The target is a phage tail assembly protein from Mycobacteroides chelonae.

Target sequence: MSNVFTLDSYREEVEREFAPFKLQITEDVTLTLRNLIRIPETKRKKAFSLIEELQDVKASDSRDISDNGDSLDLAAAIGLQLIPLVADNETVANQLVEAIRDDVPLIMKVLEGWMEATQVGEATSSEG

Starting nanobody, numbered sequentially along its chain: EVQLVESGGGLVQAGGSLRLSCVASGITFAFSKRAWYRQPPGNERDWVATISITGTKYADSVKGRFTVSRDNAKNTLYLQMNSLEPEDTATYYCWDAWNNIWGQGTLVTVSS

Computed backbone of the complex, before any changes:
Amino acid sequence: MSNVFTLDSYREEVEREFAPFKLQITEDVTLTLRNLIRIPETKRKKAFSLIEELQDVKASDSRDISDNGDSLDLAAAIGLQLIPLVADNETVANQLVEAIRDDVPLIMKVLEGWMEATQVGEATSSEG
Amino acid sequence: EVQLVESGGGLVQAGGSLRLSCVASGITFAFSKRAWYRQPPGNERDWVATISITGTKYADSVKGRFTVSRDNAKNTLYLQMNSLEPEDTATYYCWDAWNNIWGQGTLVTVSS
């Protein structure tokens, strides 16, 4: 029957379209950060609030340098709260946080990687 | 690397409507906070409207007349401007918060 669809085939489509971000922390340990759409409902409101705050702080860093470095430190601190919220394994997420908490450029790289991977819809350039 | 290009500006009579577009290239975060600003001749750049993951916000002077929206598939931000007034005359800029970049602007002139 050409019009019969399976739930499993729809699950596969959703997982491809909203794929997670994966970061290998050690040879044996990989952290998975959920796509924005896949964040559990109980964590979604706080995650969205932190994402908005992060963007506001990051943007203010280039406008007026009234405090030396405070905007980047704040952005990193927000990012460290965000990682355990969006991870599929909070224990592994906390391991990452402890490993990188003093390395602001590294924290920002992880967040940028996750932000770039967490997209909705098809990228226009993917077809060439 | 990341660029924003505004279009849709022009000359319009008071009471008219205009739709501005801002096409982004190289931006990969679909829920980036984006905003419209405007700079009236001889004045500072003023905030107009924002769209973010938490919703939309508008300056009091445009509330009810302007609508900001986005089409993530086209990587495009829109500003629908209705009931235009001469005081809306300005160069309109779009802004992307994540990359902290601006477009080069599109001029809107509202004649009385």

All structures and changes in binding described here are predicted, not measured.

In the binder's CDR3, N100 hydrogen-bonds to target S62 and the backbone of A59. Does N100→D favour or disfavour binding?

Result: It disfavours predicted binding, so the starting design remains the parent sequence. D100 rests against A59 without either bond, perhaps because aspartate lacks asparagine's side-chain hydrogen-bond donor.

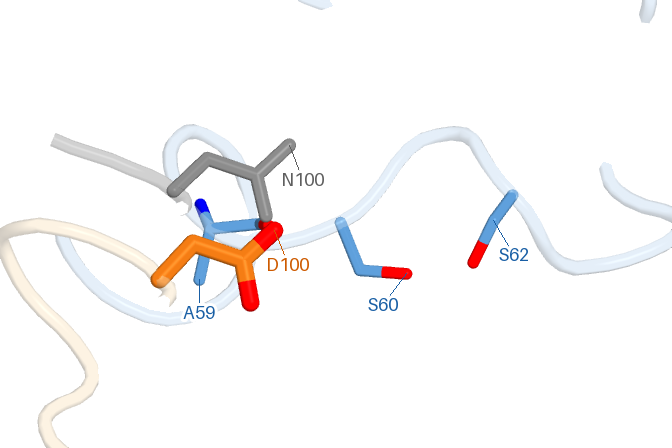
N100→D beside target A59, S60 and S62, with the old side chain gray, the new one orange and target residues blue. Only one of the repeated predictions is pictured each time, with dashes for its possible hydrogen bonds; the discussion ignores those that don't recur across predictions.

In CDR1, the backbone of T28 hydrogen-bonds to target Q119, and A30 grazes target V120. At a best estimate, do T28→N and A30→Q strengthen, weaken or preserve binding?

Result: They strengthen it, by this prediction, and both enter the parent sequence. N28 lies against target E116, while Q30 meets Q119 and hydrogen-bonds to the V120 backbone. Glutamine's reach may suit this target loop, though neither mutation is tested alone here.

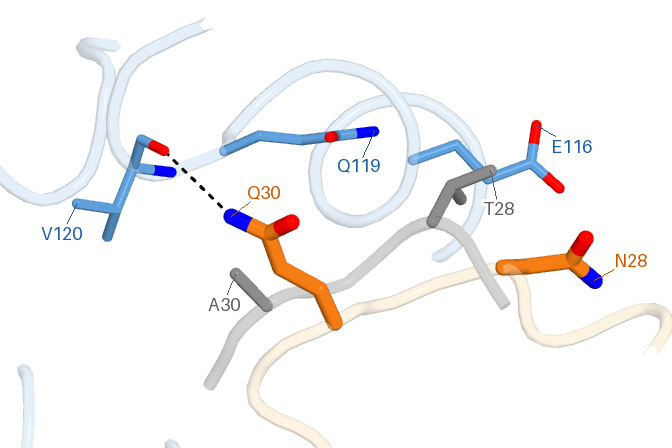
T28→N and A30→Q with target E116, Q119 and V120.

F29 in CDR1 sits against target L36, I51 and M115, while T54 in CDR2 skims target F48 and E52. If built, would a design with F29→T and T54→I beat the parent sequence?

Result: Probably not; it is predicted to fall short. The binder shifts, bringing I54 against E52 and its N28 against target Q119, but T29 finds no lasting partner. Removing the ring from a hydrophobic patch is the likely cost.

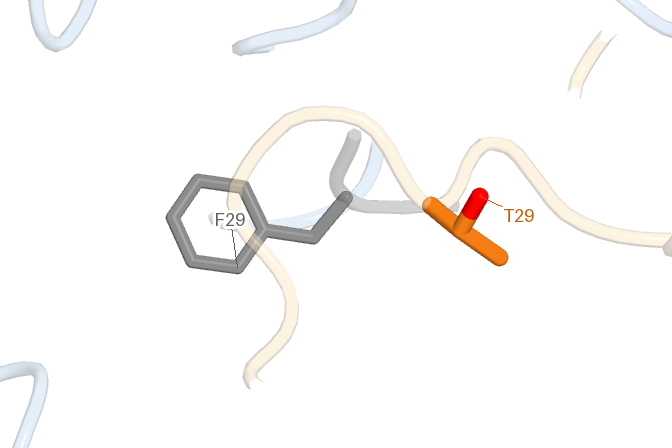
F29→T, with the old binder overlaid on the new pose and no target residue near enough to draw.

Binder N28 touches target E116, and F29 covers target L36, I51 and M115. Will N28→K with F29→T let the binder engage more strongly?

Result: No, less strongly, as modelled. The pose moves, K28 meets target Q119, and T29 only brushes it. Binder K33 also loses its salt bridge to target E52, suggesting that the disturbance spreads along CDR1.

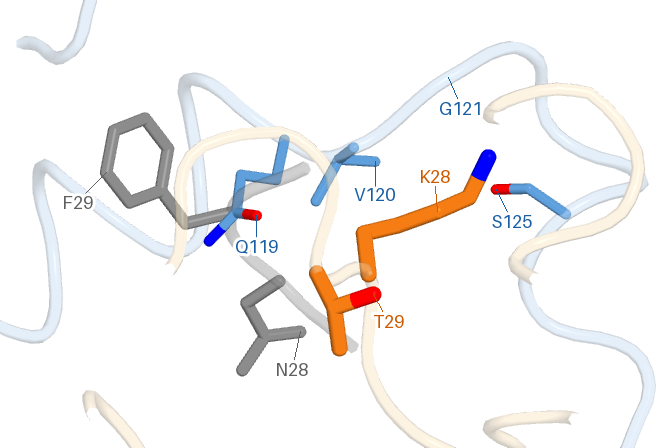
N28→K and F29→T near target Q119, V120, G121 and S125, with the old binder overlaid on the new pose.

Should we worry that F29→T alone, replacing the binder's ring on target L36, I51 and M115, might wreck binding?

Result: Yes, binding is predicted to worsen greatly. In a shifted pose, T29 hardly reaches target Q119, and binder F31 replaces Q30 against that residue. Threonine is probably too small and polar to anchor this parent sequence on the hydrophobic patch.

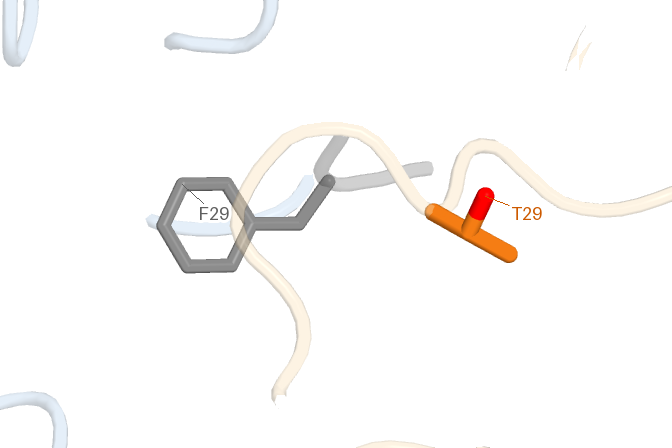
F29→T, with the old binder superimposed on the new pose and no target residue within drawing range.

Binder F29 occupies that same patch, W95 and N100 in CDR3 touch target A59, and N100 also bonds to target S62. Are F29→Y, W95→I and N100→R a good or bad idea for binding?

Result: A bad idea; predicted binding drops sharply. No reliable pose emerges, so contacts cannot show which mutation is responsible.

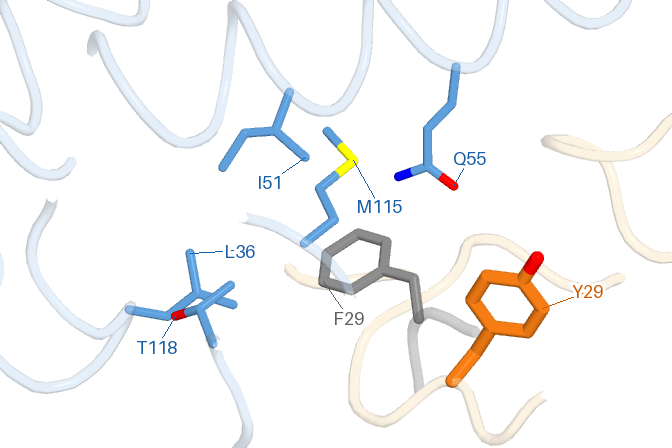
F29→Y laid onto the parent pose, with target L36, I51, Q55, M115 and T118.

Binder F31 contacts target L36 and V120, T54 skims target F48 and E52, and N99 in CDR3 has no regular partner. Do F31→I, T54→I and N99→Y favour or disfavour binding?

Result: They favour predicted binding, and all three join the parent sequence. The pose shifts, with I31 nestling among target L36, M115, T118 and V120 and bonding through its backbone to target Q55. I54 meets E52, while Y99 makes no steady contact. Binder F29 gains target E116, and binder W98 gains target M108. Branched isoleucine may fit position 31 better than a flat ring, but the credit cannot be divided.

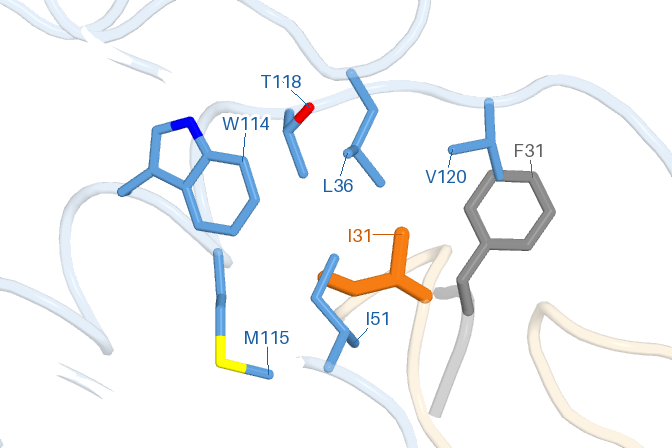
F31→I among target L36, I51, W114, M115, T118 and V120.

Binder Q30 bonds to target Q119 and V120, K33 forms salt bridges with target E52 and D56, and A97 in CDR3 grazes target Q55, K58 and A59. Would you estimate that Q30→F, K33→R and A97→G strengthen, weaken or preserve binding?

Result: They weaken it greatly, by this prediction. R33 keeps both salt bridges, while F30 touches Q119 without glutamine's hydrogen bonds. Those lost bonds may matter, as may arginine's bulk or a CDR3 loosened by glycine.

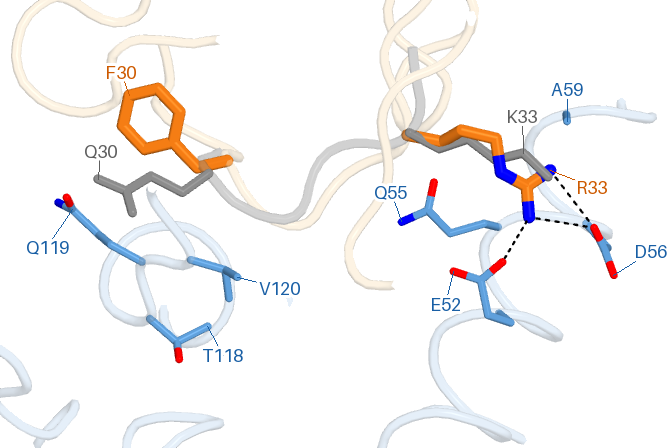
Q30→F and K33→R with target E52, Q55, D56, Q119 and V120.

Binder I31 lies against target L36, M115, T118 and V120, and K33 pairs with target E52 and D56. Assuming a design with I31→V and K33→L were built, would it outperform the parent sequence?

Result: Probably not; it is predicted to fall far short, with no dependable pose. Leucine cannot form salt bridges and valine fills less space, so either could contribute.

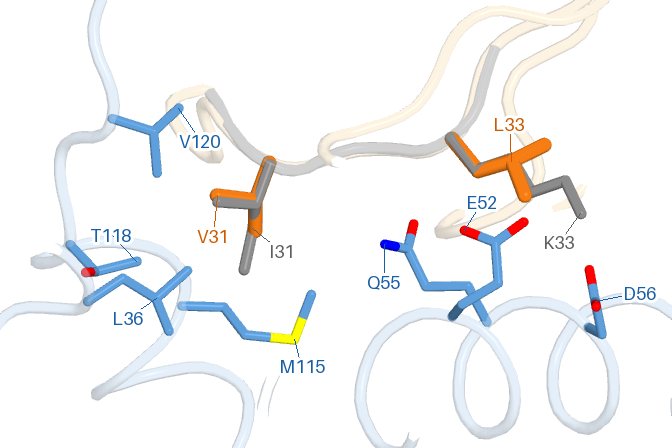
I31→V and K33→L laid onto the parent pose, near target L36, E52, D56, M115 and V120.

S52 in the binder's CDR2 hydrogen-bonds to target E52. Will S52→T let the binder engage more strongly?

Result: No, far less strongly, as computed. T52 keeps a hydroxyl but loses the bond, binder K33 loses its salt bridge to E52, and binder Q30 no longer packs against target Q119. The added methyl group probably disturbs a closely fitted polar network.

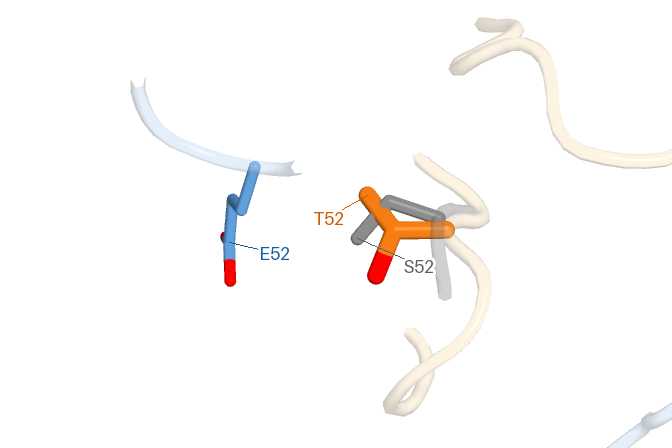
S52→T beside target E52.

Binder F29 now rests on target E112, M115 and E116. Is there reason to fear that F29→T will wreck binding?

Result: No, it is predicted to enhance it, and T29 enters the parent sequence. T29 hydrogen-bonds to the M115 backbone, and binder Q30 adds a bond to the backbone of target G121. Binder I54 gains target F48, while W98 trades target M108 for L111 and loses a bond to E112. This mutation was very costly when the ring covered L36 and I51. With the ring moved beside two glutamates, a small polar residue seems to fit better.

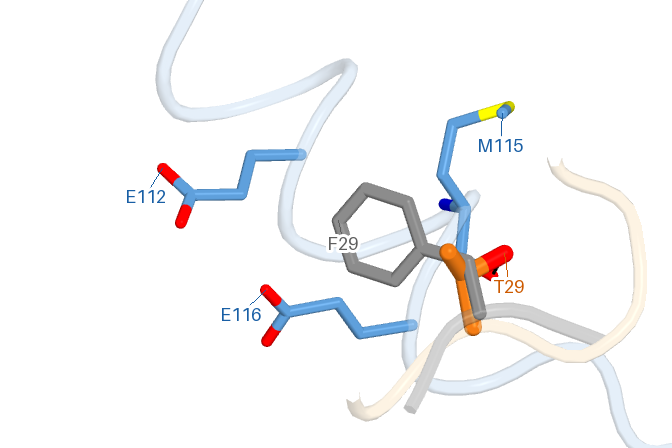
F29→T with target E112, M115 and E116.

Binder K33 bridges target E52 and D56, I53 in CDR2 contacts target L36, F48 and I51, and A97 brushes target Q55 and A59. Are K33→R, I53→V and A97→G a good or bad idea?

Result: A bad idea; computed binding falls steeply, and the binder cannot be placed with confidence. Valine may underfill the hydrophobic patch, but K33→R and A97→G also appear together in an earlier large loss, so the cause stays open.

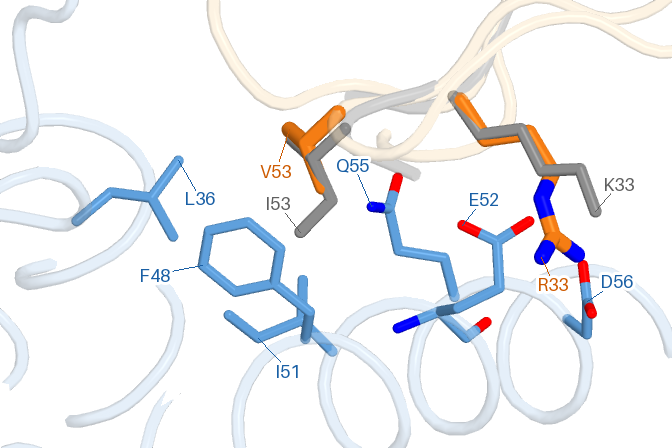
K33→R and I53→V laid onto the parent pose, with target L36, F48, I51, E52 and D56.

W98 in CDR3 spans target L54, K58, L111, E112 and M115. Does W98→E favour or disfavour binding?

Result: It strongly disfavours predicted binding, leaving no trustworthy pose. Glutamate presumably cannot replace the broad ring across these helical residues, and it would put a negative charge near E112.

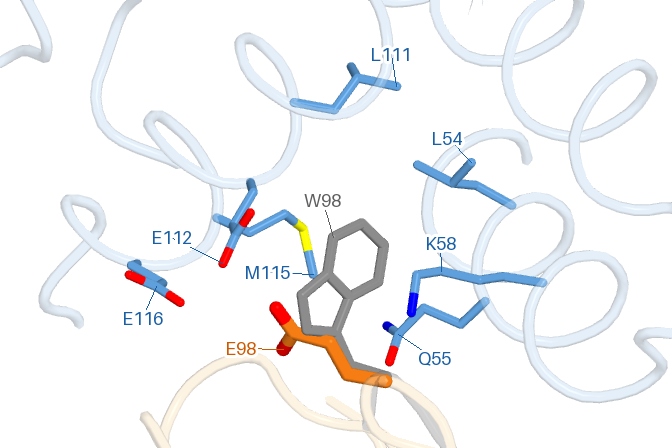
W98→E laid onto the parent pose, among target L54, K58, L111, E112 and M115.

S32 in CDR1 lightly touches target Q55, as T56 in CDR2 does target S126. What is your best estimate: do S32→A and T56→R strengthen, weaken or preserve binding?

Result: They weaken it, by this prediction. Both new residues stay marginal, but binder T29 and Q30 lose their bonds to the target backbone at M115, V120 and G121. The cost therefore seems indirect.

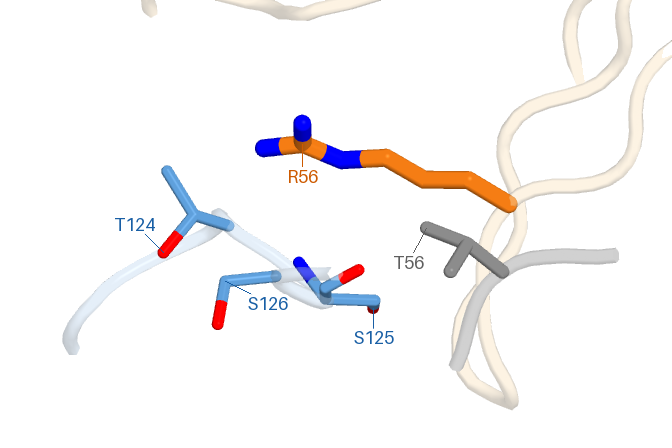
T56→R near target T124, S125 and S126.

Binder I54 leans on target F48 and E52. If the I54→F design were built, would it beat the parent sequence?

Result: Probably not; its predicted binding is far weaker. F54 keeps both neighbours, but hydrogen bonds disappear between binder S52 and target E52, and between binder T29 and target M115. The larger ring may nudge these partners out of alignment.

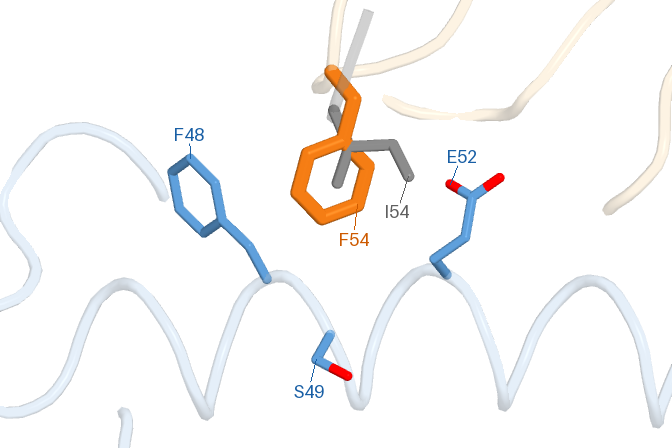
I54→F beside target F48, S49 and E52.

Binder Q30 hydrogen-bonds to target Q119 and the backbones of V120 and G121. Will Q30→A let the binder engage more strongly?

Result: No, less strongly, as modelled. A30 only skims the target loop, and binder T29 loses its bond to target M115. Alanine apparently lacks the reach and polar groups to hold the loop.

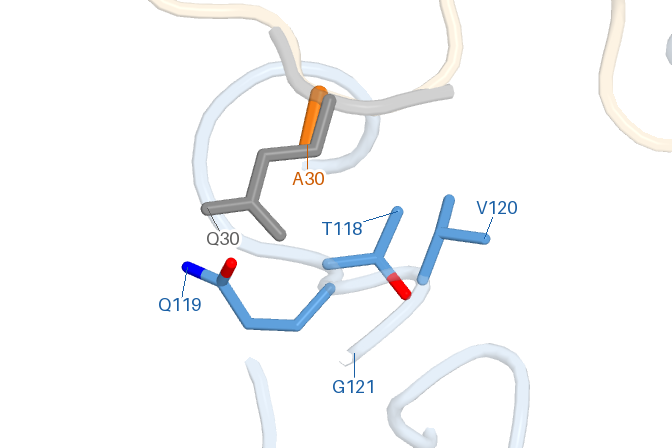
Q30→A with target T118, Q119, V120 and G121.

The best design carries T28→N, F29→T, A30→Q, F31→I, T54→I and N99→Y. It has a confidently modelled interface and is predicted to bind far better than the start.

Final sequence: EVQLVESGGGLVQAGGSLRLSCVASGINTQISKRAWYRQPPGNERDWVATISIIGTKYADSVKGRFTVSRDNAKNTLYLQMNSLEPEDTATYYCWDAWYNIWGQGTLVTVSS

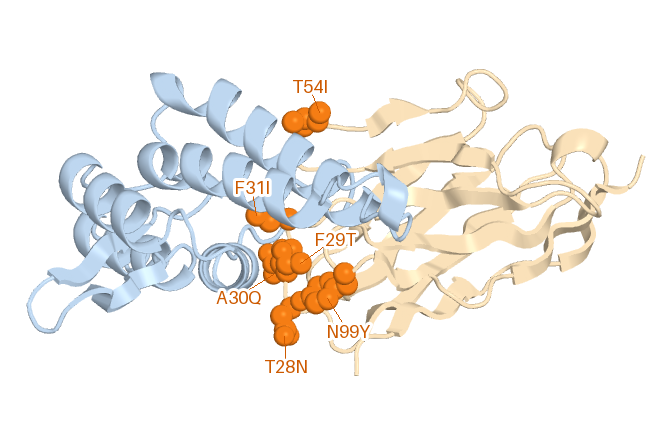
The final complex, with the target pale blue, the binder pale orange and side chains that differ from the start as orange spheres.

The predictions favour a binder that covers the target's hydrophobic helical surfaces: W98 across target L54, L111 and M115, I53 on target L36, F48 and I51, and I31 against target W114, M115 and nearby V120. Around these they favour precise polar partners, with K33 and S52 facing the target's acidic E52, K33 also reaching D56, and Q30 bonding to the target loop from Q119 to G121. Support for I31, K33 and I53 comes only from contacts and combined mutations.

On the binder, the predictions argue against acidic replacements at 98 or 100, extra bulk at 52, phenylalanine at 54 and alanine at 30. Position 29 depends on the pose: phenylalanine is favoured while it reaches target L36 and I51, and threonine once it sits by E116 and can bond to the M115 backbone.